User: How does a nanobody grip a site that mixes hydrophobic helix side chains with polar loops bearing both charges? The target is an OmpA-like domain-containing protein from Epilithonimonas hispanica.

Target: MEETTCGKPINLKNIHYDLDKYFIREDAKAELNKMVQFMKDNPNVKVELSSHTDSRASDDYNKILSQNRANAAVDYLVSKGIDKARLKPVGYGETQLLNKCSNDVNCNEQQHQINRRTEMKVICP

Starting nanobody: QVQLVESGGGSVQAGGSLRLSCAASGSISRFRTMGWYRQAPGKQRELVAAIDSGGLRVYADFVKGRFTISRDNAKNTVYLQMNSLKPEDTAVYYCKADRLLSEYSSRLRTYWGQGTQVTVSS

Structure prediction before any mutation:
């Protein structure tokens, strides 16, 4: 895991959103398992798990899509023994883009891919 | 020039079921998303369920497994199966379709149906 500072988002790599019916893919489980181990090793830590989209659908669709994905990832962590009270799933949709690729801005697929991500953030006490 | 025509609304008792249909005048496979919105009197229009071009389904939290969105590409129709209906589901339900105009620009062309009333009595 990247060095963890509360309040600082960490991009969880290799989480691919093939979540038809909210199924977590096997390659995404490897990254989530590292998060499980981190939280077991740090039993007092609470975490926000957030999902983000690019801007190529409506805001409300992207908000719900990202919330559904965050919920699925949290459900996986709970299935691995993490107390649900320590986890906050948040879908941000397209409200926290990492670049200027908002609606009506010309961007390529690689630039949009930067925004399609899942992040972990230790909640500051 | 896409037209969306809704049907299947009506009045039911709480616990009942309705199936809404949204027929499109053209191929639905070209839309980035199609979905259902609802608006109760005095409230803002809210997304109920949507399905994307690859078949991924999303549902608002208040649905809680009671509704199912599906599509039939051969009939160019999207359905909302509404089960275990509650009085708070009373609203006008709208079909929406969004087409992405360019893979480079995040610009959408939006199409709405006329709305169909759903009324759920206690």
């Amino acid at each position: 895991m990247e060095e963890t500072t509360c309040g600082k988002p960490i991009n969880l790599k290799n989480i691919h959103y093939d979540l038809d019916k909210y199924f977590i893919r096997e390659d995404a489980k490897a990254e989530l398992n590292k998060m499980v181990q981190f939280m077991k090793d740090n039993p007092n830590v609470k975490v926000e798990l957030s999902s983000h989209t690019d801007s190529r659908a409506s805001d409300d669709y992207n908000k719900i899509l990202s919330q559904n994905r965050a919920n699925a990832a949290v459900d996986y962590l709970v299935s691995k023994g993490i107390d649900k009270a320590r986890l906050k799933p948040v879908g941000y949709g397209e409200t926290q883009l990492l670049n200027k690729c908002s609606n009506d801005v010309n961007c390529n697929e690689q630039q949009h891919q930067i925004n399609r991500r899942t992040e972990m953030k230790v909640i500051c006490p | 020039q896409v037209q969306l025509v809704e049907s299947g609304g009506g009045s039911v008792q709480a616990g009942g079921s309705l199936r809404l249909s949204c027929a499109a005048s053209g191929s639905i496979s070209r839309f980035r998303t199609m979905g259902w919105y609802r608006q109760a009197p005095g409230k803002q229009r809210e997304l109920v369920a949507a399905i994307d071009s690859g078949g991924l389904r999303v549902y608002a939290d208040f649905v809680k497994g009671r509704f199912t969105i599906s599509r039939d590409n051969a009939k160019n129709t999207v359905y909302l199966q509404m089960n275990s209906l509650k009085p708070e589901d009373t609203a006008v339900y709208y079909c929406k379709a969004d087409r992405l105009l360019s893979e480079y620009s995040s610009r959408l062309r939006t199409y709405w149906g006329q709305g169909t009333q759903v009324t759920v009595s206690s």

Reply: It must cover the nonpolar surface while replacing the hydrogen bonds that polar groups make with water. All structures and binding outcomes here are computed predictions, not measurements. Each mutant is compared with the template, the best design so far. Numbering is sequential along each chain, not an antibody scheme.

User: Is the interaction likely to be reinforced by A50S, Y59S, Y104R and S105D?

Reply: Yes, likely reinforced, and this becomes the template. In CDR3, Asp105 rests against target Asn106, and binder Ser106 gains hydrogen bonds to target Val105 and Asn106. These may outweigh the bonds lost from binder positions 59, 104 and 106 to target Asn68, Cys107 and Ser55. Binder Ser50 still meets target Tyr61. No single change can be credited.

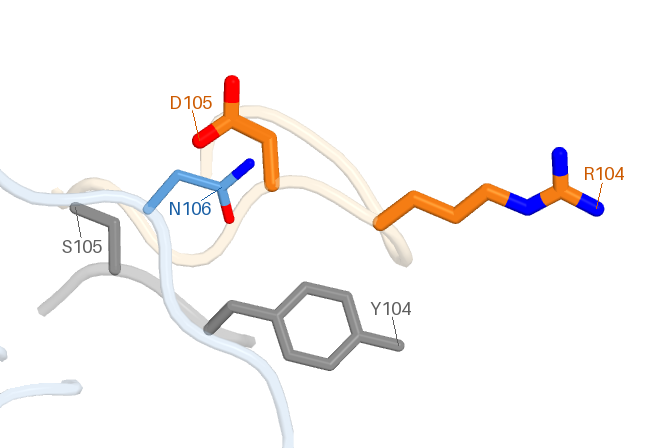
Y104R and S105D near target Asn106, with the old binder laid onto the new pose, old side chains gray, new ones orange and target residues blue. Each close-up shows one of several predicted models, with close polar atoms joined by dashes; only those that persist from model to model count as bonds in the text.

User: Were the binder to carry V58A and L108M, how would it fare?

Reply: Likely far worse, with no reliable placement on the target. Binder Val58 covers target Tyr61, Ile64 and Leu65, and binder Leu108 meets target Ala57 and Asn103. Alanine may leave the hydrophobic patch underfilled.

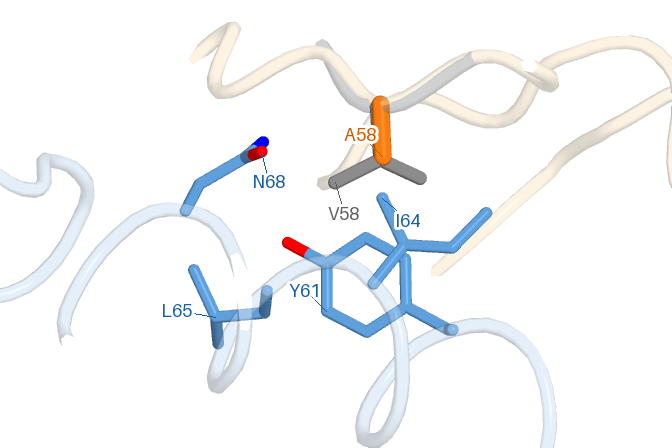
V58A overlaid on the template's pose, near target Tyr61, Ile64 and Leu65.

User: Should R104Y, D105Q, S106M and R107S be avoided?

Reply: Together, yes: predicted binding drops sharply and the pose is uncertain. This stretch lies along the target loop around Asn106. Methionine cannot replace the hydroxyl bonds from binder Ser106 to target Val105, Cys107 and His112, a plausible cost.

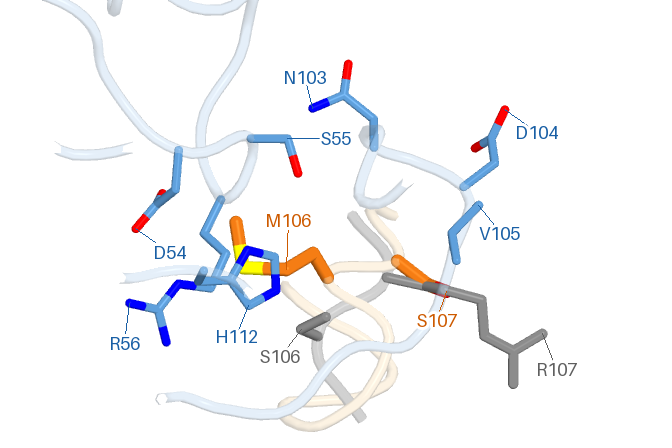
S106M and R107S overlaid on the template's pose, near target Arg56, Val105 and His112.

User: Are G54K, L56R, L100F and L108S likely to strengthen the interaction?

Reply: No, they likely undermine it badly, and no clear pose emerges. All three leucines supply packing, including binder Leu56 against target Tyr22 and Leu65, and binder Leu100 against target Arg56. Replacing them together probably disturbs several contacts.

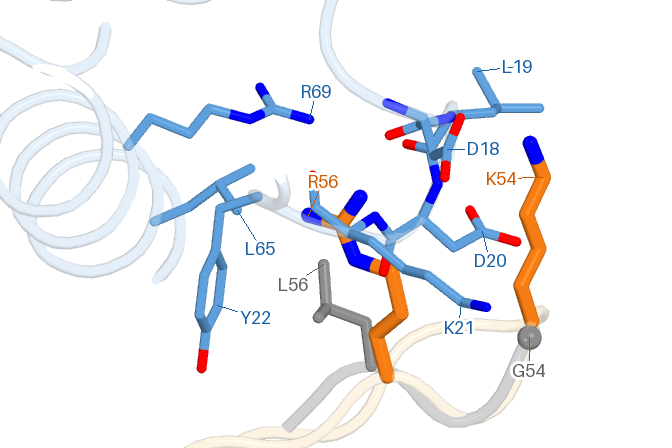
L56R and G54K overlaid on the template's pose, near target Asp20, Tyr22 and Leu65.

User: How would a mutant with D98L and S106Y compare?

Reply: Likely far worse, without a dependable pose. Binder Asp98 only grazes target Ser58, whereas binder Ser106 sits against target Arg56 and His112, where a ring may not fit.

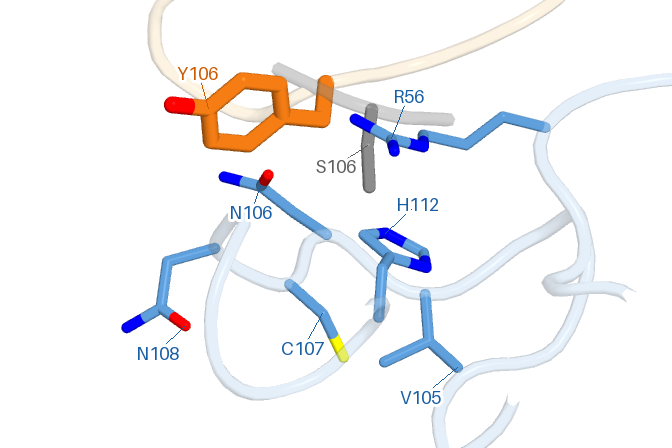
S106Y overlaid on the template's pose, near target Arg56 and His112.

User: Should I avoid R32K, S50P, L56I and S59A?

Reply: As a set, yes: modelled binding falls steeply, leaving the new contacts unknown. Proline may distort the binder strand facing target Tyr61, and isoleucine's earlier branching may fit poorly against target Tyr22.

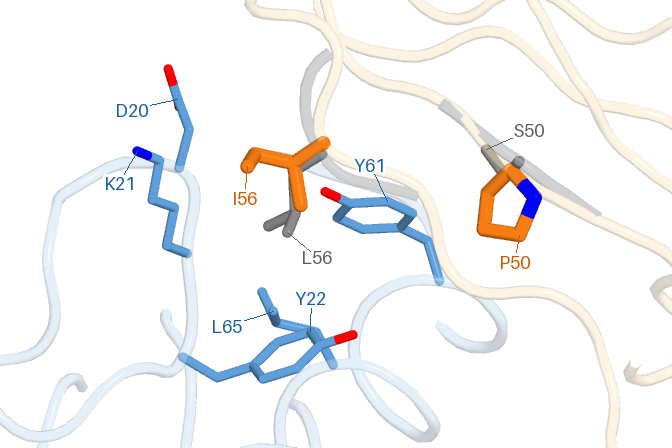
L56I and S50P overlaid on the template's pose, near target Tyr22 and Tyr61.

User: Would R104Y and S106T reinforce the interaction?

Reply: No, it is likely left as is, so the template stays. Threonine keeps a hydroxyl and serine's bonds to target Cys107 and His112, which may explain the tolerance. Binder Tyr104 bonds through its backbone to target Asn106, which arginine only brushes.

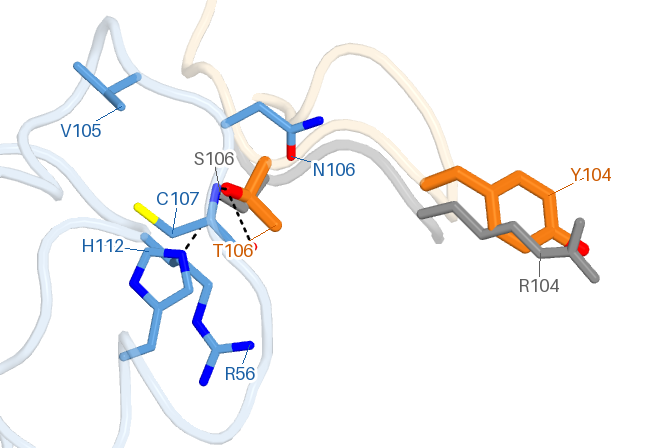
S106T and R104Y near target Asn106, Cys107 and His112.

User: How would the binder fare with R32E and R104H?

Reply: Likely far worse, with no settled pose. Binder Arg32 lies near the like-charged target Arg56, so glutamate looks attractive. But Arg32 also donates a hydrogen bond to that residue's backbone, which glutamate cannot do, and this may matter more.

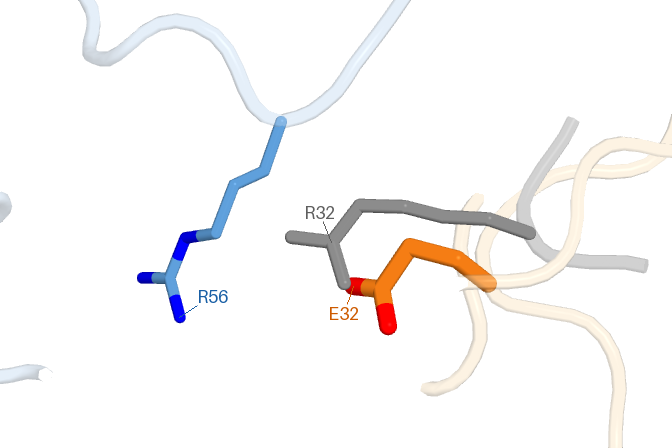
R32E beside target Arg56.

User: Should T33E, G54H, L56A and R104K be avoided?

Reply: In combination, yes: expected binding is much weaker and the placement doubtful. Glutamate puts a charge where binder Thr33 meets target Tyr61, while Ala56 probably gives up leucine's reach to target Tyr22.

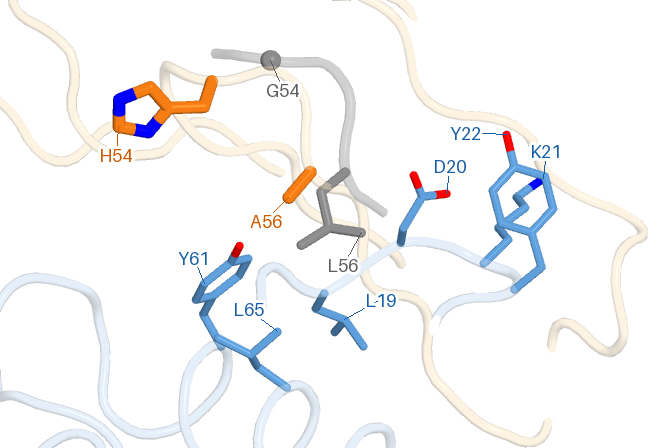
L56A and G54H near target Asp20, Tyr22 and Leu65.

User: Is binding likely to be reinforced by R32L and V58K?

Reply: No, likely severely undermined, with no trustworthy pose. Leucine cannot keep arginine's hydrogen bond to target Arg56, and lysine brings a charge to the hydrophobic patch around target Ile64. Either could be responsible.

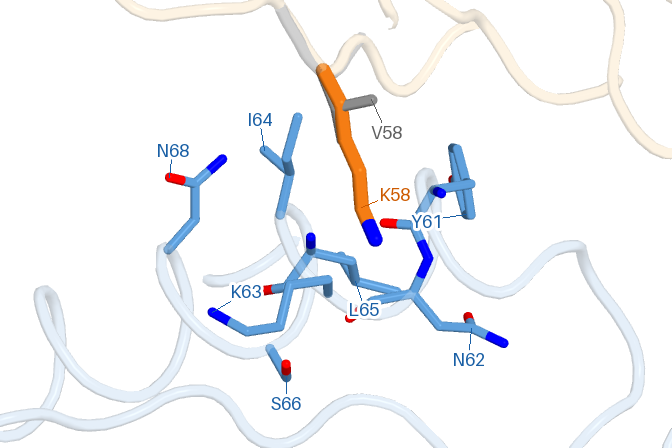
V58K overlaid on the template's pose, near target Tyr61, Ile64 and Leu65.

User: Were it to carry R32K and G54K, how would it do?

Reply: Likely on par with the template, which stays. Binder Lys32 loses the bond to target Arg56, while binder Lys54 gains contact with target Leu19. The two may offset each other, or neither may matter much.

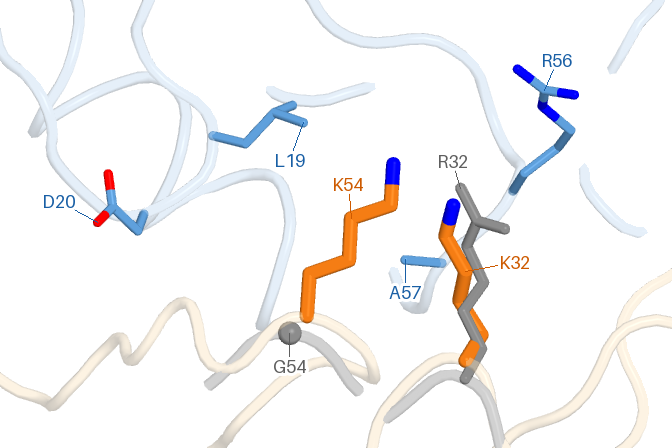
R32K and G54K near target Leu19, Asp20 and Arg56.

User: Should D52S and D105G be avoided?

Reply: No, they boost predicted binding, and this becomes the template. Binder Asp52 bonds to target Tyr61 but sits near target Asp20. Serine keeps contact with the ring without that repulsion, and binder Arg32 now forms a salt bridge with Asp20.

Binder Gly105 gives up packing against target Asn106 but may let CDR3 settle differently. The backbone of binder Glu103 now bonds to target Arg56, and binder Ser106 shifts to target Ser55 and Asn103. The two changes' contributions cannot be separated.

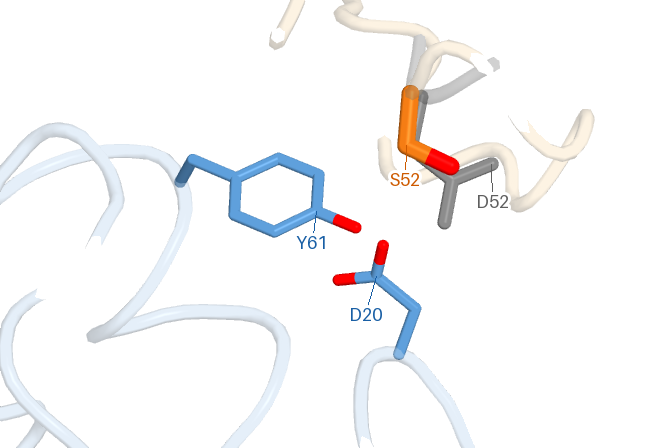
D52S near target Asp20 and Tyr61.

User: Are L56N, E103G, S106R and L108I likely to reinforce the interaction?

Reply: No, they likely weaken it greatly. Binder Asn56 loses leucine's contact with target Tyr22, and binder Arg106 loses serine's bonds to target Ser55. The binder's backbone bonds to target Arg56, Cys107 and His112 also vanish, suggesting a loosened CDR3.

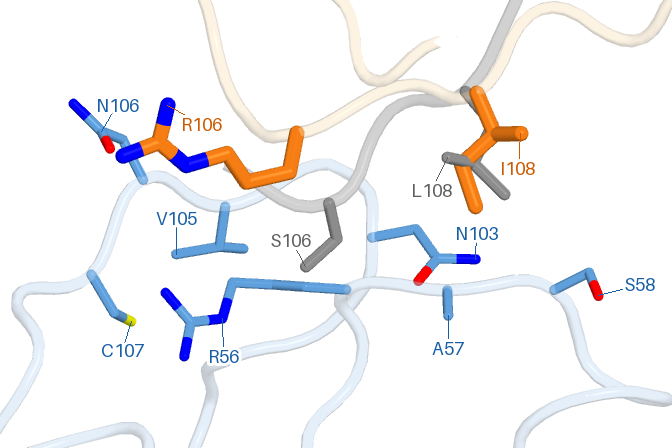
S106R and L108I near target Ala57, Ser58 and Asn103.

User: How would L100F, G105A, S106V and L108I fare?

Reply: Likely far worse, with the pose unresolved. Valine lacks the hydroxyl that bonds to target Ser55, and replacing the leucines may spoil packing along target Arg56, Ala57 and Ser58.

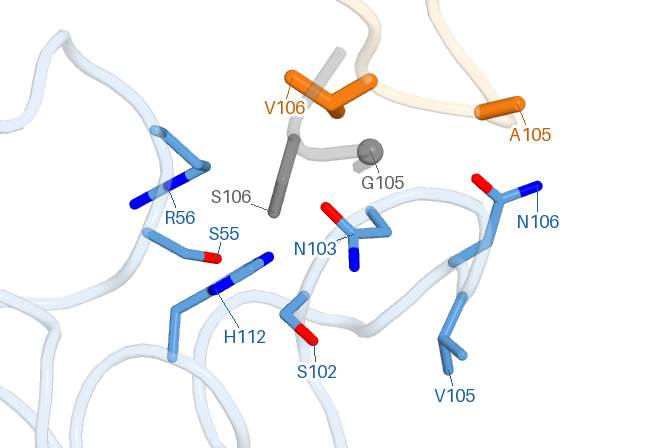
S106V and G105A overlaid on the template's pose, near target Ser55 and Asn103.

User: Should I steer clear of R32K, L56R, L100G and L108I?

Reply: As a group, yes: computed binding plunges, and no convincing pose remains. Glycine removes the side chain lying against target Arg56, and arginine may suit the spot beside target Tyr22 less well than leucine.

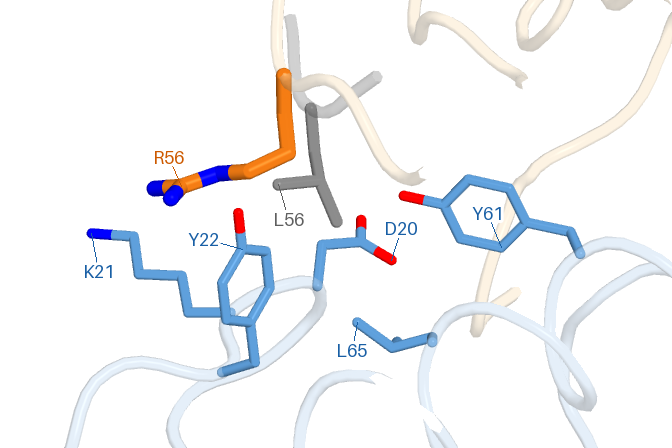
L56R near target Asp20, Lys21 and Tyr22.

User: Would L56F and S106Y strengthen the interaction?

Reply: No, it is likely much weaker. Binder Phe56 adds contacts with target Tyr61 and Leu65, but binder Tyr106 loses serine's bonds to target Ser55 and Asn103, and binder Leu100 leaves target Arg56. The extra packing apparently cannot make up for these losses.

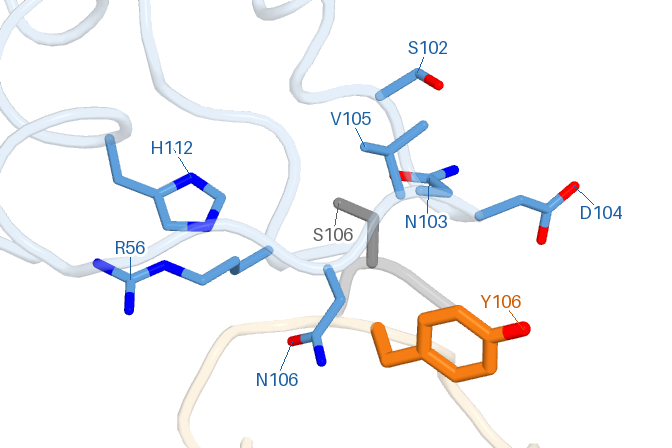
S106Y near target Arg56, Asn103 and Asp104.

User: How would the binder fare with V58Y and R104A?

Reply: Likely far worse, with its placement uncertain. Tyrosine may be too bulky for valine's place against target Tyr61 and Ile64. Alanine could keep binder Arg104's backbone bonds, but probably less of its packing against target Asn106 and Cys107.

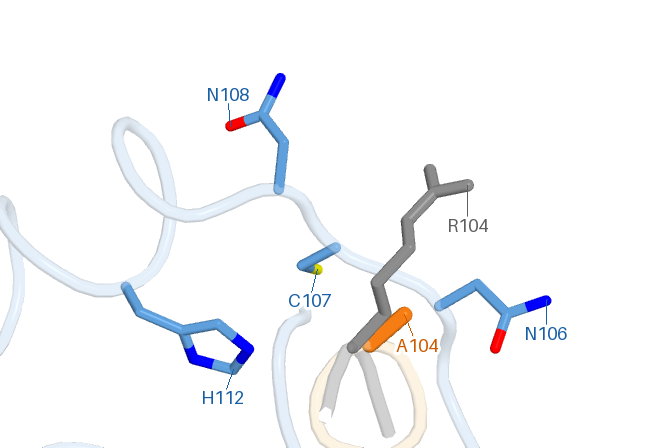
R104A near target Asn106, Cys107 and His112.

User: Which design is best overall?

Reply: The one carrying A50S, D52S, Y59S, Y104R and S105G relative to the start. It is predicted to bind far better than the starting nanobody, with a confidently modelled interface.

Its sequence: QVQLVESGGGSVQAGGSLRLSCAASGSISRFRTMGWYRQAPGKQRELVASISSGGLRVSADFVKGRFTISRDNAKNTVYLQMNSLKPEDTAVYYCKADRLLSERGSRLRTYWGQGTQVTVSS

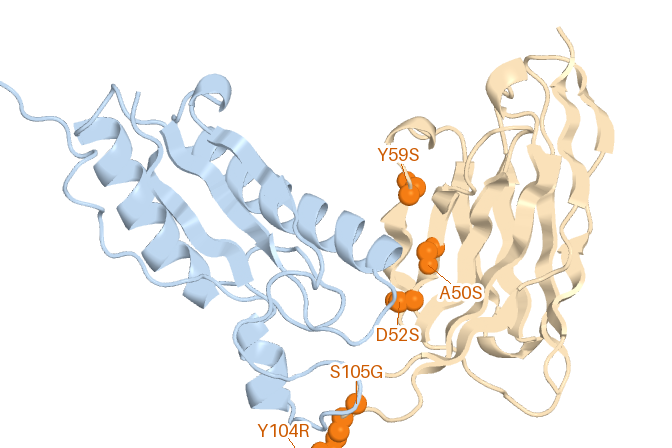
The final complex, with the target pale blue, the binder pale orange and side chains that differ from the start as orange spheres.

User: What does this target want from a binder?

Reply: Against the target's helix, the predictions favor compact packing: binder Thr33, Leu47 and Val58 cover target Tyr61 and Ile64, while binder Tyr37 bonds to target Asp60. Near target Asp20 and Tyr22, they favor a binder with neutral Ser52, hydrophobic Leu56 and a positive residue at 32.

Along the target's loops, they favor backbone hydrogen bonds from CDR3, packing from binder Leu100 and Leu108, and a salt bridge from binder Arg107 to target Asp104. Binder position 106 appears to need a small hydroxyl side chain: serine, or threonine in an earlier template.

The predictions argue against bulky or nonpolar residues at binder position 106, losing the positive charge at 32, and replacing Val58 or the leucines at 56, 100 and 108. Every mutant combines changes, so these single-position preferences remain inferences.